# Mutating a minibinder against a Parcubacteria DUF4440 protein

The starting design is a helical minibinder of 67 residues with no reliable placement on its target, a DUF4440 domain-containing protein from the Parcubacteria group.

Target sequence: MSIIFDFFFRKTEKDFVHFREKPASADEREIAAIIGEFTRDANSPPHDHAHDYFTTDARIRSIALGEASHTPEEVHALKRRLNISFGDMFLDDALISVDTNGTEAHVSGALTWGSGAFKKTSGRVFHLVRSERWRISAVDWYAL

Starting binder: DDEEILDDLGDLIEIILAQLPRSDDDEEIIDSAVPSAPPEERRRVKRIVKKIIREVREVRREFREKN

Here is the predicted structure of the unmutated complex.
Amino acid sequence: MSIIFDFFFRKTEKDFVHFREKPASADEREIAAIIGEFTRDANSPPHDHAHDYFTTDARIRSIALGEASHTPEEVHALKRRLNISFGDMFLDDALISVDTNGTEAHVSGALTWGSGAFKKTSGRVFHLVRSERWRISAVDWYAL
Amino acid sequence: DDEEILDDLGDLIEIILAQLPRSDDDEEIIDSAVPSAPPEERRRVKRIVKKIIREVREVRREFREKN
């Protein structure tokens, strides 16, 4: 059972996210699926952005580089203008934490991005909030 | 093959996005973004990073104009 579940789960969001612990609660499973969508989109060719897994005001925050911030829309626009795949994005050792009220959560992990000589690993904390569903409200980026 | 290298530069775009508002010195941004690599490869990557910096500036100008 566990081996079959791990195989199936790994196949569906496979190569891009590895969780330190299997998501157990309904909230954790929804959050894991959202992180999976984000990473699959990041590893896909650019196209119209139709996903609502970000909140409208979501920010990507660079803690390591002086707390500059930017938006997922800026990254998407650059992806289209440059017509590039950003290389493979992998999130390892991902750990989901849901607050006691079930309204806020975060996912921490080690994100490796790029390929070849330009592959780098950095820390990420995804902040999520829940309204009718979970959505990413911020992503913190820091050096490891 | 500049297109092939662009496919490899995923992490560099976030570095450039973070650095660009804080520095007008393109070489400083390039030095922060480019990993240590053989000299020939570094020169190629620097050309690509300069292109990316220009595109980031264009996107940010367009977003500011839209409010």

All structures and binding effects here are computed estimates, not measurements. Each variant mutates the reference, meaning the best binder so far, and is compared with it.

## 1. Ala18Val

Q: How would binding shift with Ala18Val in helix 1?

A: It would likely weaken. Neither design settles convincingly on the target, so contacts cannot explain why.

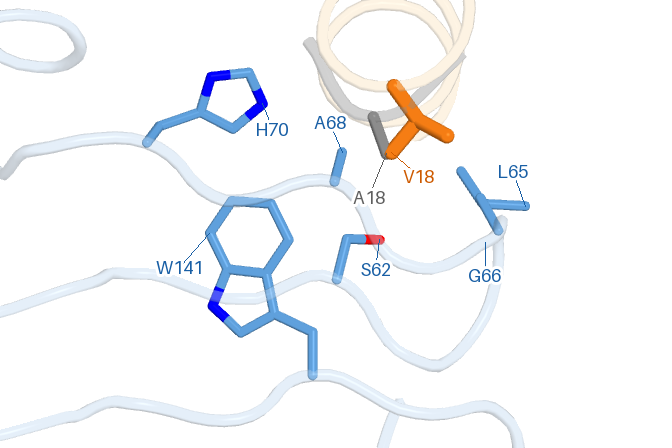
Ala18Val, with the old side chain gray, the new one orange, and target residues including Leu65 and His70 blue. Each close-up shows one of several predicted models, with close polar atoms joined by dashes; the text counts only contacts that most of the models share.

## 2. Ala18Met, Glu41Lys, Glu55Tyr, Arg60Asn

Q: Would Ala18Met hurt alongside Glu41Lys, Glu55Tyr and Arg60Asn in helix 3?

A: Yes, the set is predicted to hurt. Placement stays uncertain, and no single mutation can be blamed.

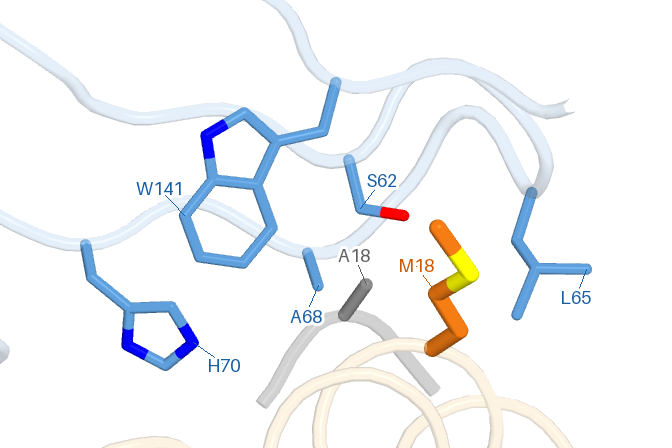
Ala18Met with target Leu65, His70 and Trp141.

## 3. Leu6Phe, Gly10Asp, Asp11Asn, Glu14Lys

Q: Do Leu6Phe, Gly10Asp, Asp11Asn and Glu14Lys make a weaker binder?

A: Yes, probably weaker. Adding bulk and rearranging charge along helix 1 yields no dependable interface to interpret.

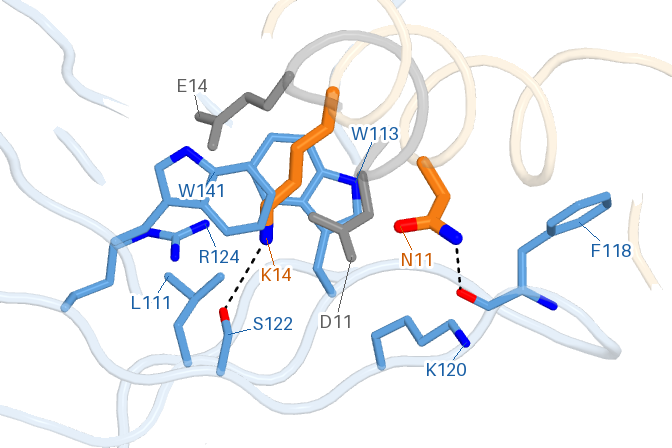
Glu14Lys and Asp11Asn with target Trp113, Lys120 and Arg124.

## 4. Arg22Trp, Val45Asp

Q: What happens to binding with Arg22Trp in a loop and Val45Asp in helix 3?

A: It likely weakens. Aspartate generally suits helices poorly, but without a trustworthy pose the cause remains open.

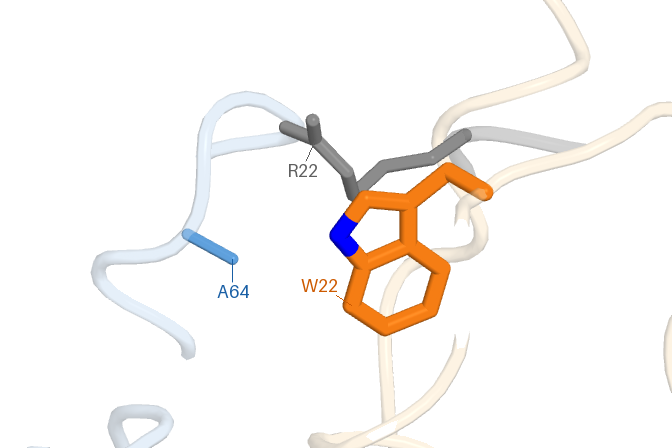
Arg22Trp with target Ala64, the old binder overlaid on the new pose.

## 5. Gly10Arg

Q: Would Gly10Arg in helix 1 hurt how the binder sticks?

A: Yes, it is expected to hurt, with no reliable contacts to explain it. The starting design remains the reference.

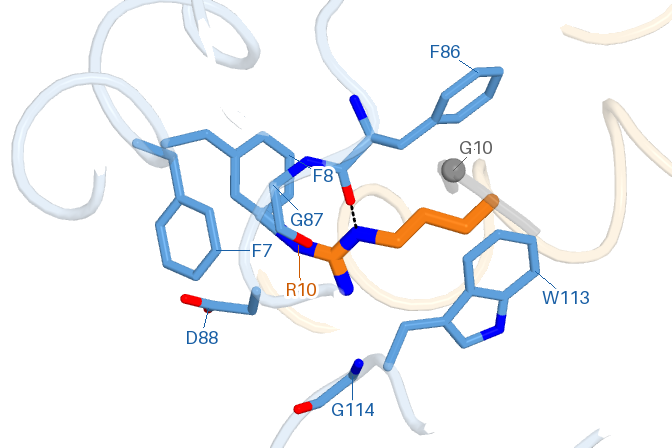
Gly10Arg with target Phe86, Asp88 and Trp113.

## 6. Asp8Met, Leu9Met

Q: Is the binder weaker with Asp8Met and Leu9Met in helix 1?

A: No, it is predicted to be stronger, and a credible pose appears. Both methionines rest against target Phe118, and binder Met8 forms a backbone-to-backbone hydrogen bond with target Ser115. Flexible nonpolar chains plausibly suit the aromatic ring, though their contributions cannot be separated. Both carry forward.

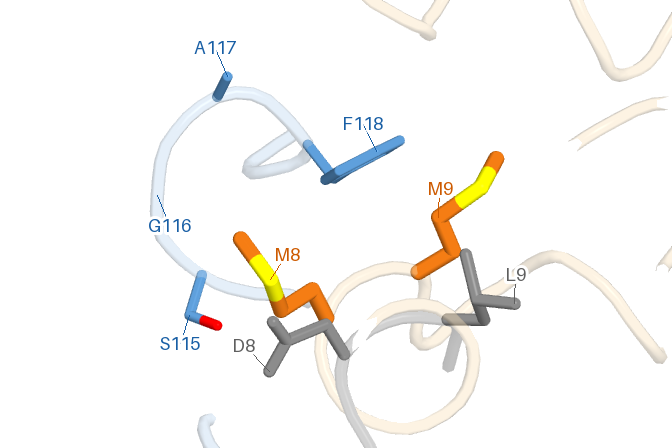
Asp8Met and Leu9Met with target Ser115 and Phe118.

## 7. Gly10Val, Ile13Met, Arg22Val, Glu41Tyr

Q: How would binding respond to Gly10Val, Ile13Met, Arg22Val and Glu41Tyr?

A: It would likely weaken sharply, and the pose becomes uncertain. In the reference, Ile13 nestles against target Leu78, Leu82 and Phe86, while binder Arg22 hydrogen-bonds to the backbone of target Leu65 and Gly66. Valine's side chain cannot make those bonds, which may contribute.

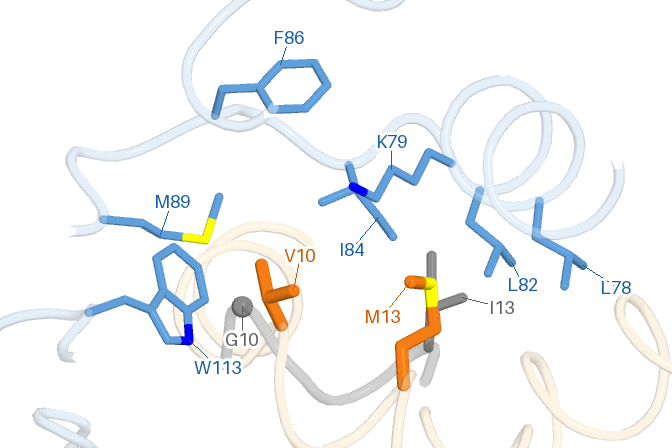
Ile13Met and Gly10Val with target Leu78, Leu82 and Phe86.

## 8. Arg22Tyr, Ala37His

Q: Would the loop mutations Arg22Tyr and Ala37His hurt?

A: Yes, predicted binding suffers greatly, with no dependable placement. Binder Ala37 only grazes target Phe118 in the reference, so losing the arginine's hydrogen bonds seems the likelier cause.

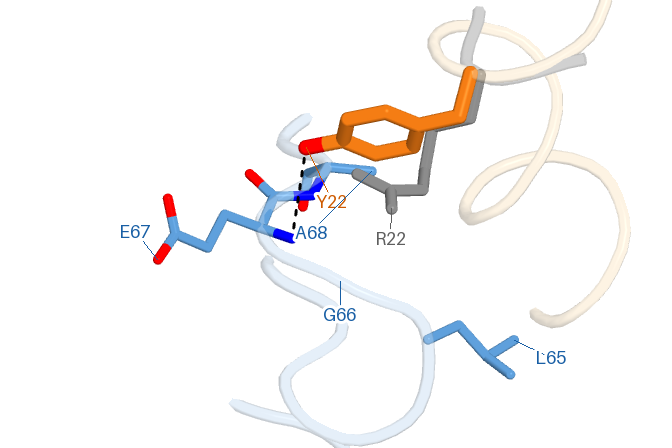
Arg22Tyr with target Leu65, Gly66 and Ala68.

## 9. Glu14Met, Glu62Lys

Q: Do Glu14Met in helix 1 and Glu62Lys in helix 3 make a weaker binder?

A: Yes, probably far weaker, with an unresolved pose. The reference's Glu14 and Glu62 form salt bridges with target Arg124 and Arg81, respectively. Both acids disappear, and the new lysine might repel target Arg81.

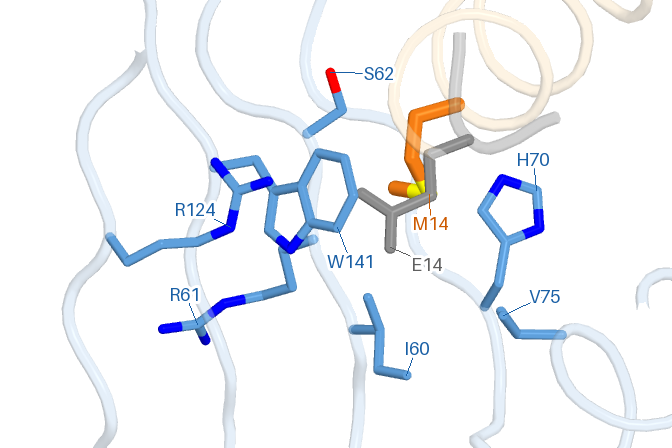
Glu14Met with target His70, Val75 and Arg124.

## 10. Glu14Ile, Leu17Lys, Arg22Ser, Glu55Ile

Q: How would binding change with Glu14Ile, Leu17Lys, Arg22Ser and Glu55Ile?

A: It would likely fall steeply, leaving no clear pose. The set removes salt bridges to target Arg124 and Arg81 and the loop arginine's hydrogen bonds. It also puts charge where binder Leu17 meets target Val75 and Leu78. Any of these could matter.

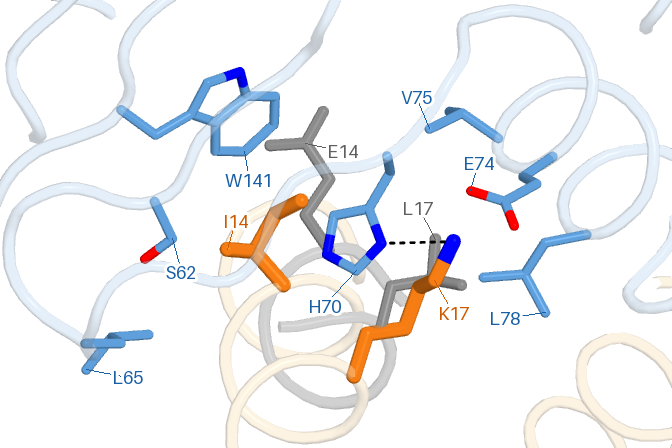
Glu14Ile and Leu17Lys with target His70, Val75 and Leu78.

## 11. Ala18Asp

Q: Would Ala18Asp hurt the binder's hold?

A: No, it should help. The alanine touches target Leu65, whereas aspartate lies against target Ala68, Ser69 and His70 and hydrogen-bonds to the histidine, as binder Glu14 now does too. This spot may reward a hydrogen-bond acceptor, which the earlier valine and methionine do not readily supply. Ala18Asp joins the reference.

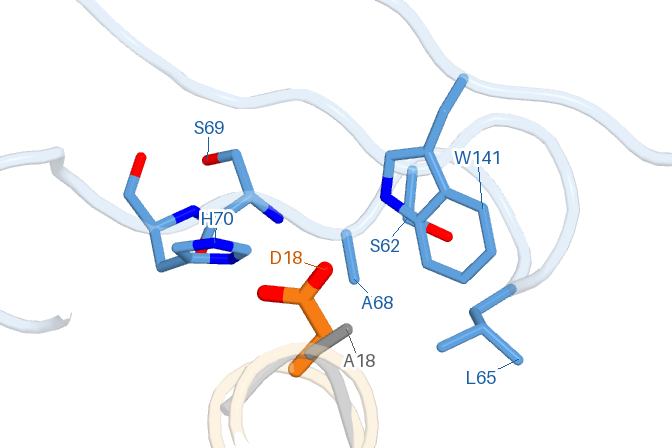
Ala18Asp with target Ala68, Ser69 and His70.

## 12. Leu12Gln, Ile13Val, Ala33Lys, Ser36Glu

Q: Do Leu12Gln, Ile13Val, Ala33Lys and Ser36Glu weaken the binder?

A: No, it is modelled as stronger, and all four are kept. Binder Val13 retains isoleucine's contacts with target Leu78 and Phe86 and adds Ile84. The binder's Gln12 and helix 2 Lys33 merely brush the target, and its loop Glu36 makes no lasting contact. Binder Asp18 gains a hydrogen bond to target Ser62, but salt bridges to target Lys120 and Arg124 vanish, so contacts only partly explain the gain.

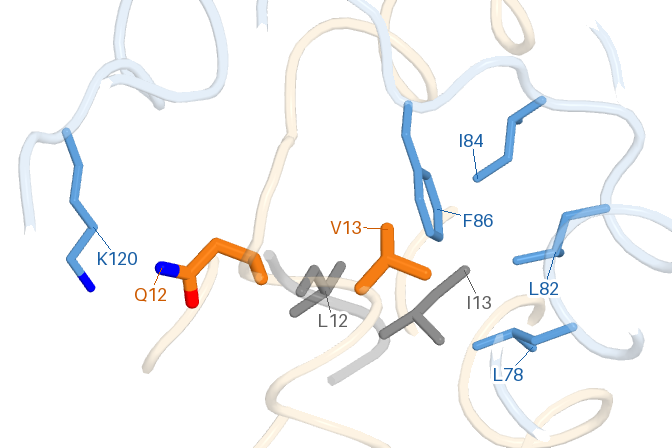
Ile13Val and Leu12Gln with target Leu78, Ile84, Phe86 and Lys120.

## 13. Gly10Pro, Glu14Met

Q: What would Gly10Pro and Glu14Met do to binding?

A: They would probably weaken it greatly, and placement becomes unreliable. Methionine gives up glutamate's hydrogen bond to target His70, and proline can strain a helix, but neither effect is isolated.

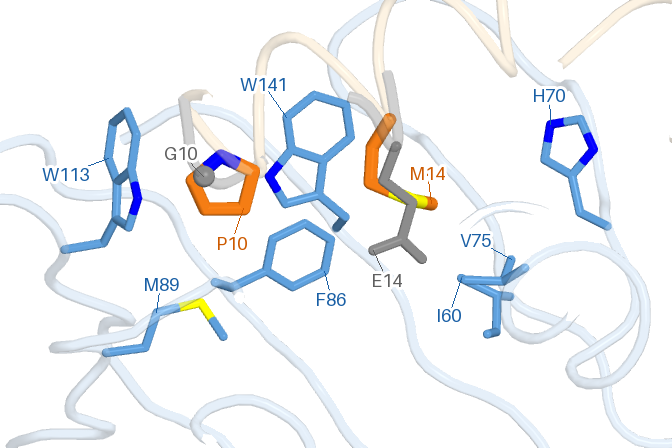
Glu14Met and Gly10Pro with target His70, Phe86 and Trp113.

## 14. Asp11Ala, Glu14Met, Ile15Glu, Ile48Val

Q: Would Asp11Ala, Glu14Met, Ile15Glu and Ile48Val hurt?

A: No, they should help, and all enter the reference. Binder Met14 loses the bond to target His70 but sits against target Val75, Phe86 and Trp113. Binder Ala11 keeps contact with that tryptophan, while Ile15Glu trades target Trp141 for a salt bridge with target Lys120. Binder position 48 stays off the interface.

Glu14Met also appears in two much poorer variants, so its value seems to depend on its company, perhaps on having an acid at position 15.

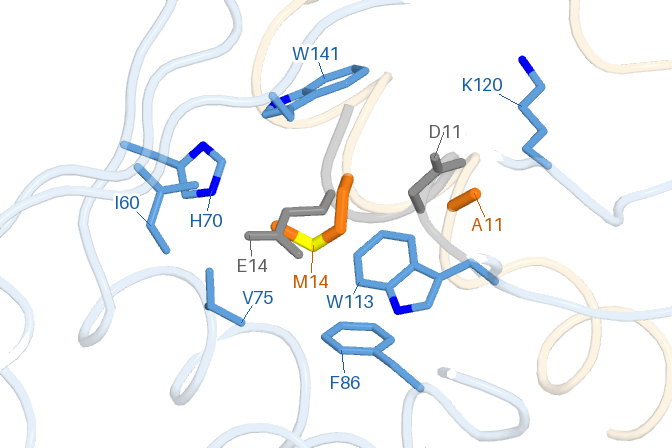
Glu14Met and Asp11Ala with target Val75, Phe86, Trp113 and Lys120.

## 15. Met8Phe, Gly10Pro, Leu17Phe, Glu58Leu

Q: How would binding shift with Met8Phe, Gly10Pro, Leu17Phe and Glu58Leu?

A: It would probably hardly shift, so the reference stands. The new residues keep their predecessors' target partners: Phe118 for position 8, Phe86 and Trp113 for 10, His70 and Leu78 for 17, and Arg81 for 58. Added contacts, such as binder Phe17 with target Val75, may offset a lost salt bridge between binder Arg60 and target Glu74. Proline appears tolerable in this setting.

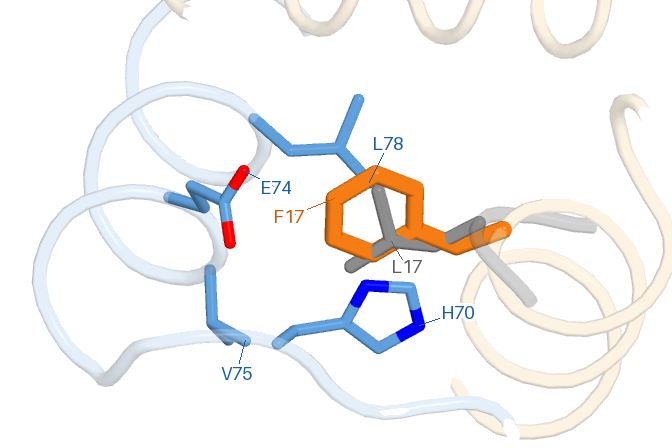
Leu17Phe with target His70, Glu74, Val75 and Leu78.

## 16. Leu17His

Q: Would Leu17His alone hurt binding?

A: Yes, it is predicted to hurt. Histidine keeps leucine's contacts with target His70 and Leu78 and adds a hydrogen bond to target Glu74, while binder Lys51 loses touch with target Leu82. The new bond may not repay the cost of placing a polar ring against nonpolar surface.

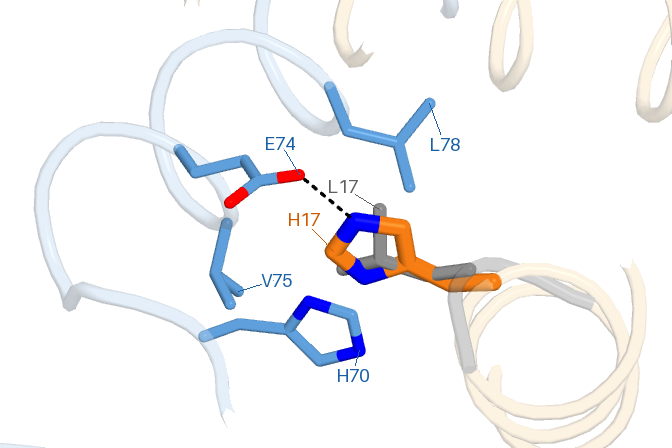
Leu17His with target His70, Glu74 and Leu78.

## 17. Ala11Ser, Leu17Arg, Arg22His, Glu62Asn

Q: Do Ala11Ser, Leu17Arg, Arg22His and Glu62Asn make a weaker binder?

A: Yes, likely much weaker, with no convincing pose. The reference's Arg22 and Glu62 now only skim the target, so suspicion falls on added polarity beside target Trp113 and charge beside target Leu78.

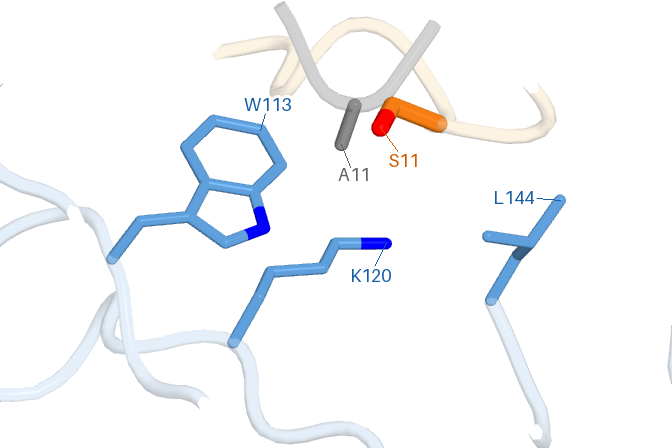
Ala11Ser with target Trp113, Lys120 and Leu144.

## What this target wants

Variant 14 is the best overall and is predicted to bind far better than the start. It carries Asp8Met, Leu9Met, Asp11Ala, Leu12Gln, Ile13Val, Glu14Met, Ile15Glu, Ala18Asp, Ala33Lys, Ser36Glu and Ile48Val.

Final binder: DDEEILDMMGAQVMEILDQLPRSDDDEEIIDSKVPEAPPEERRRVKRVVKKIIREVREVRREFREKN

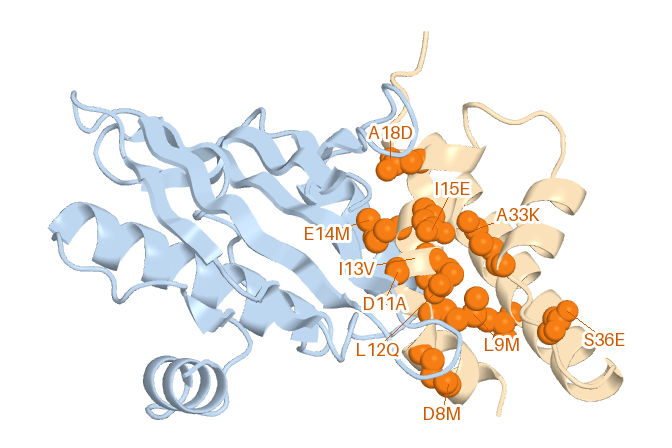
The final complex, with the target pale blue, the binder pale orange and side chains that differ from the start as orange spheres.

The predictions favor a nonpolar face on helix 1. Binder Met8 and Met9 cover target Phe118, and binder Ala11, Val13, Met14 and Leu17 meet the target patch of Val75, Leu78, Leu82, Phe86 and Trp113.

They also favor matched polar partners around that face. Binder Asp18, the only gain isolated by a single mutation, hydrogen-bonds to target His70. Binder Gln12 bonds to the backbone of target Phe118, and binder Glu15 pairs with target Lys120. Helix 3 lays Val56 and Val59 against target Leu78, while its Glu55 and Arg60 pair with target Arg81 and Glu74.

The predictions discourage polar or charged residues at binder position 17 and, on evidence from the starting design only, larger nonpolar ones at 18. Every variant replacing binder Arg22 also fares worse, though always alongside other mutations, so keeping it is the cautious choice.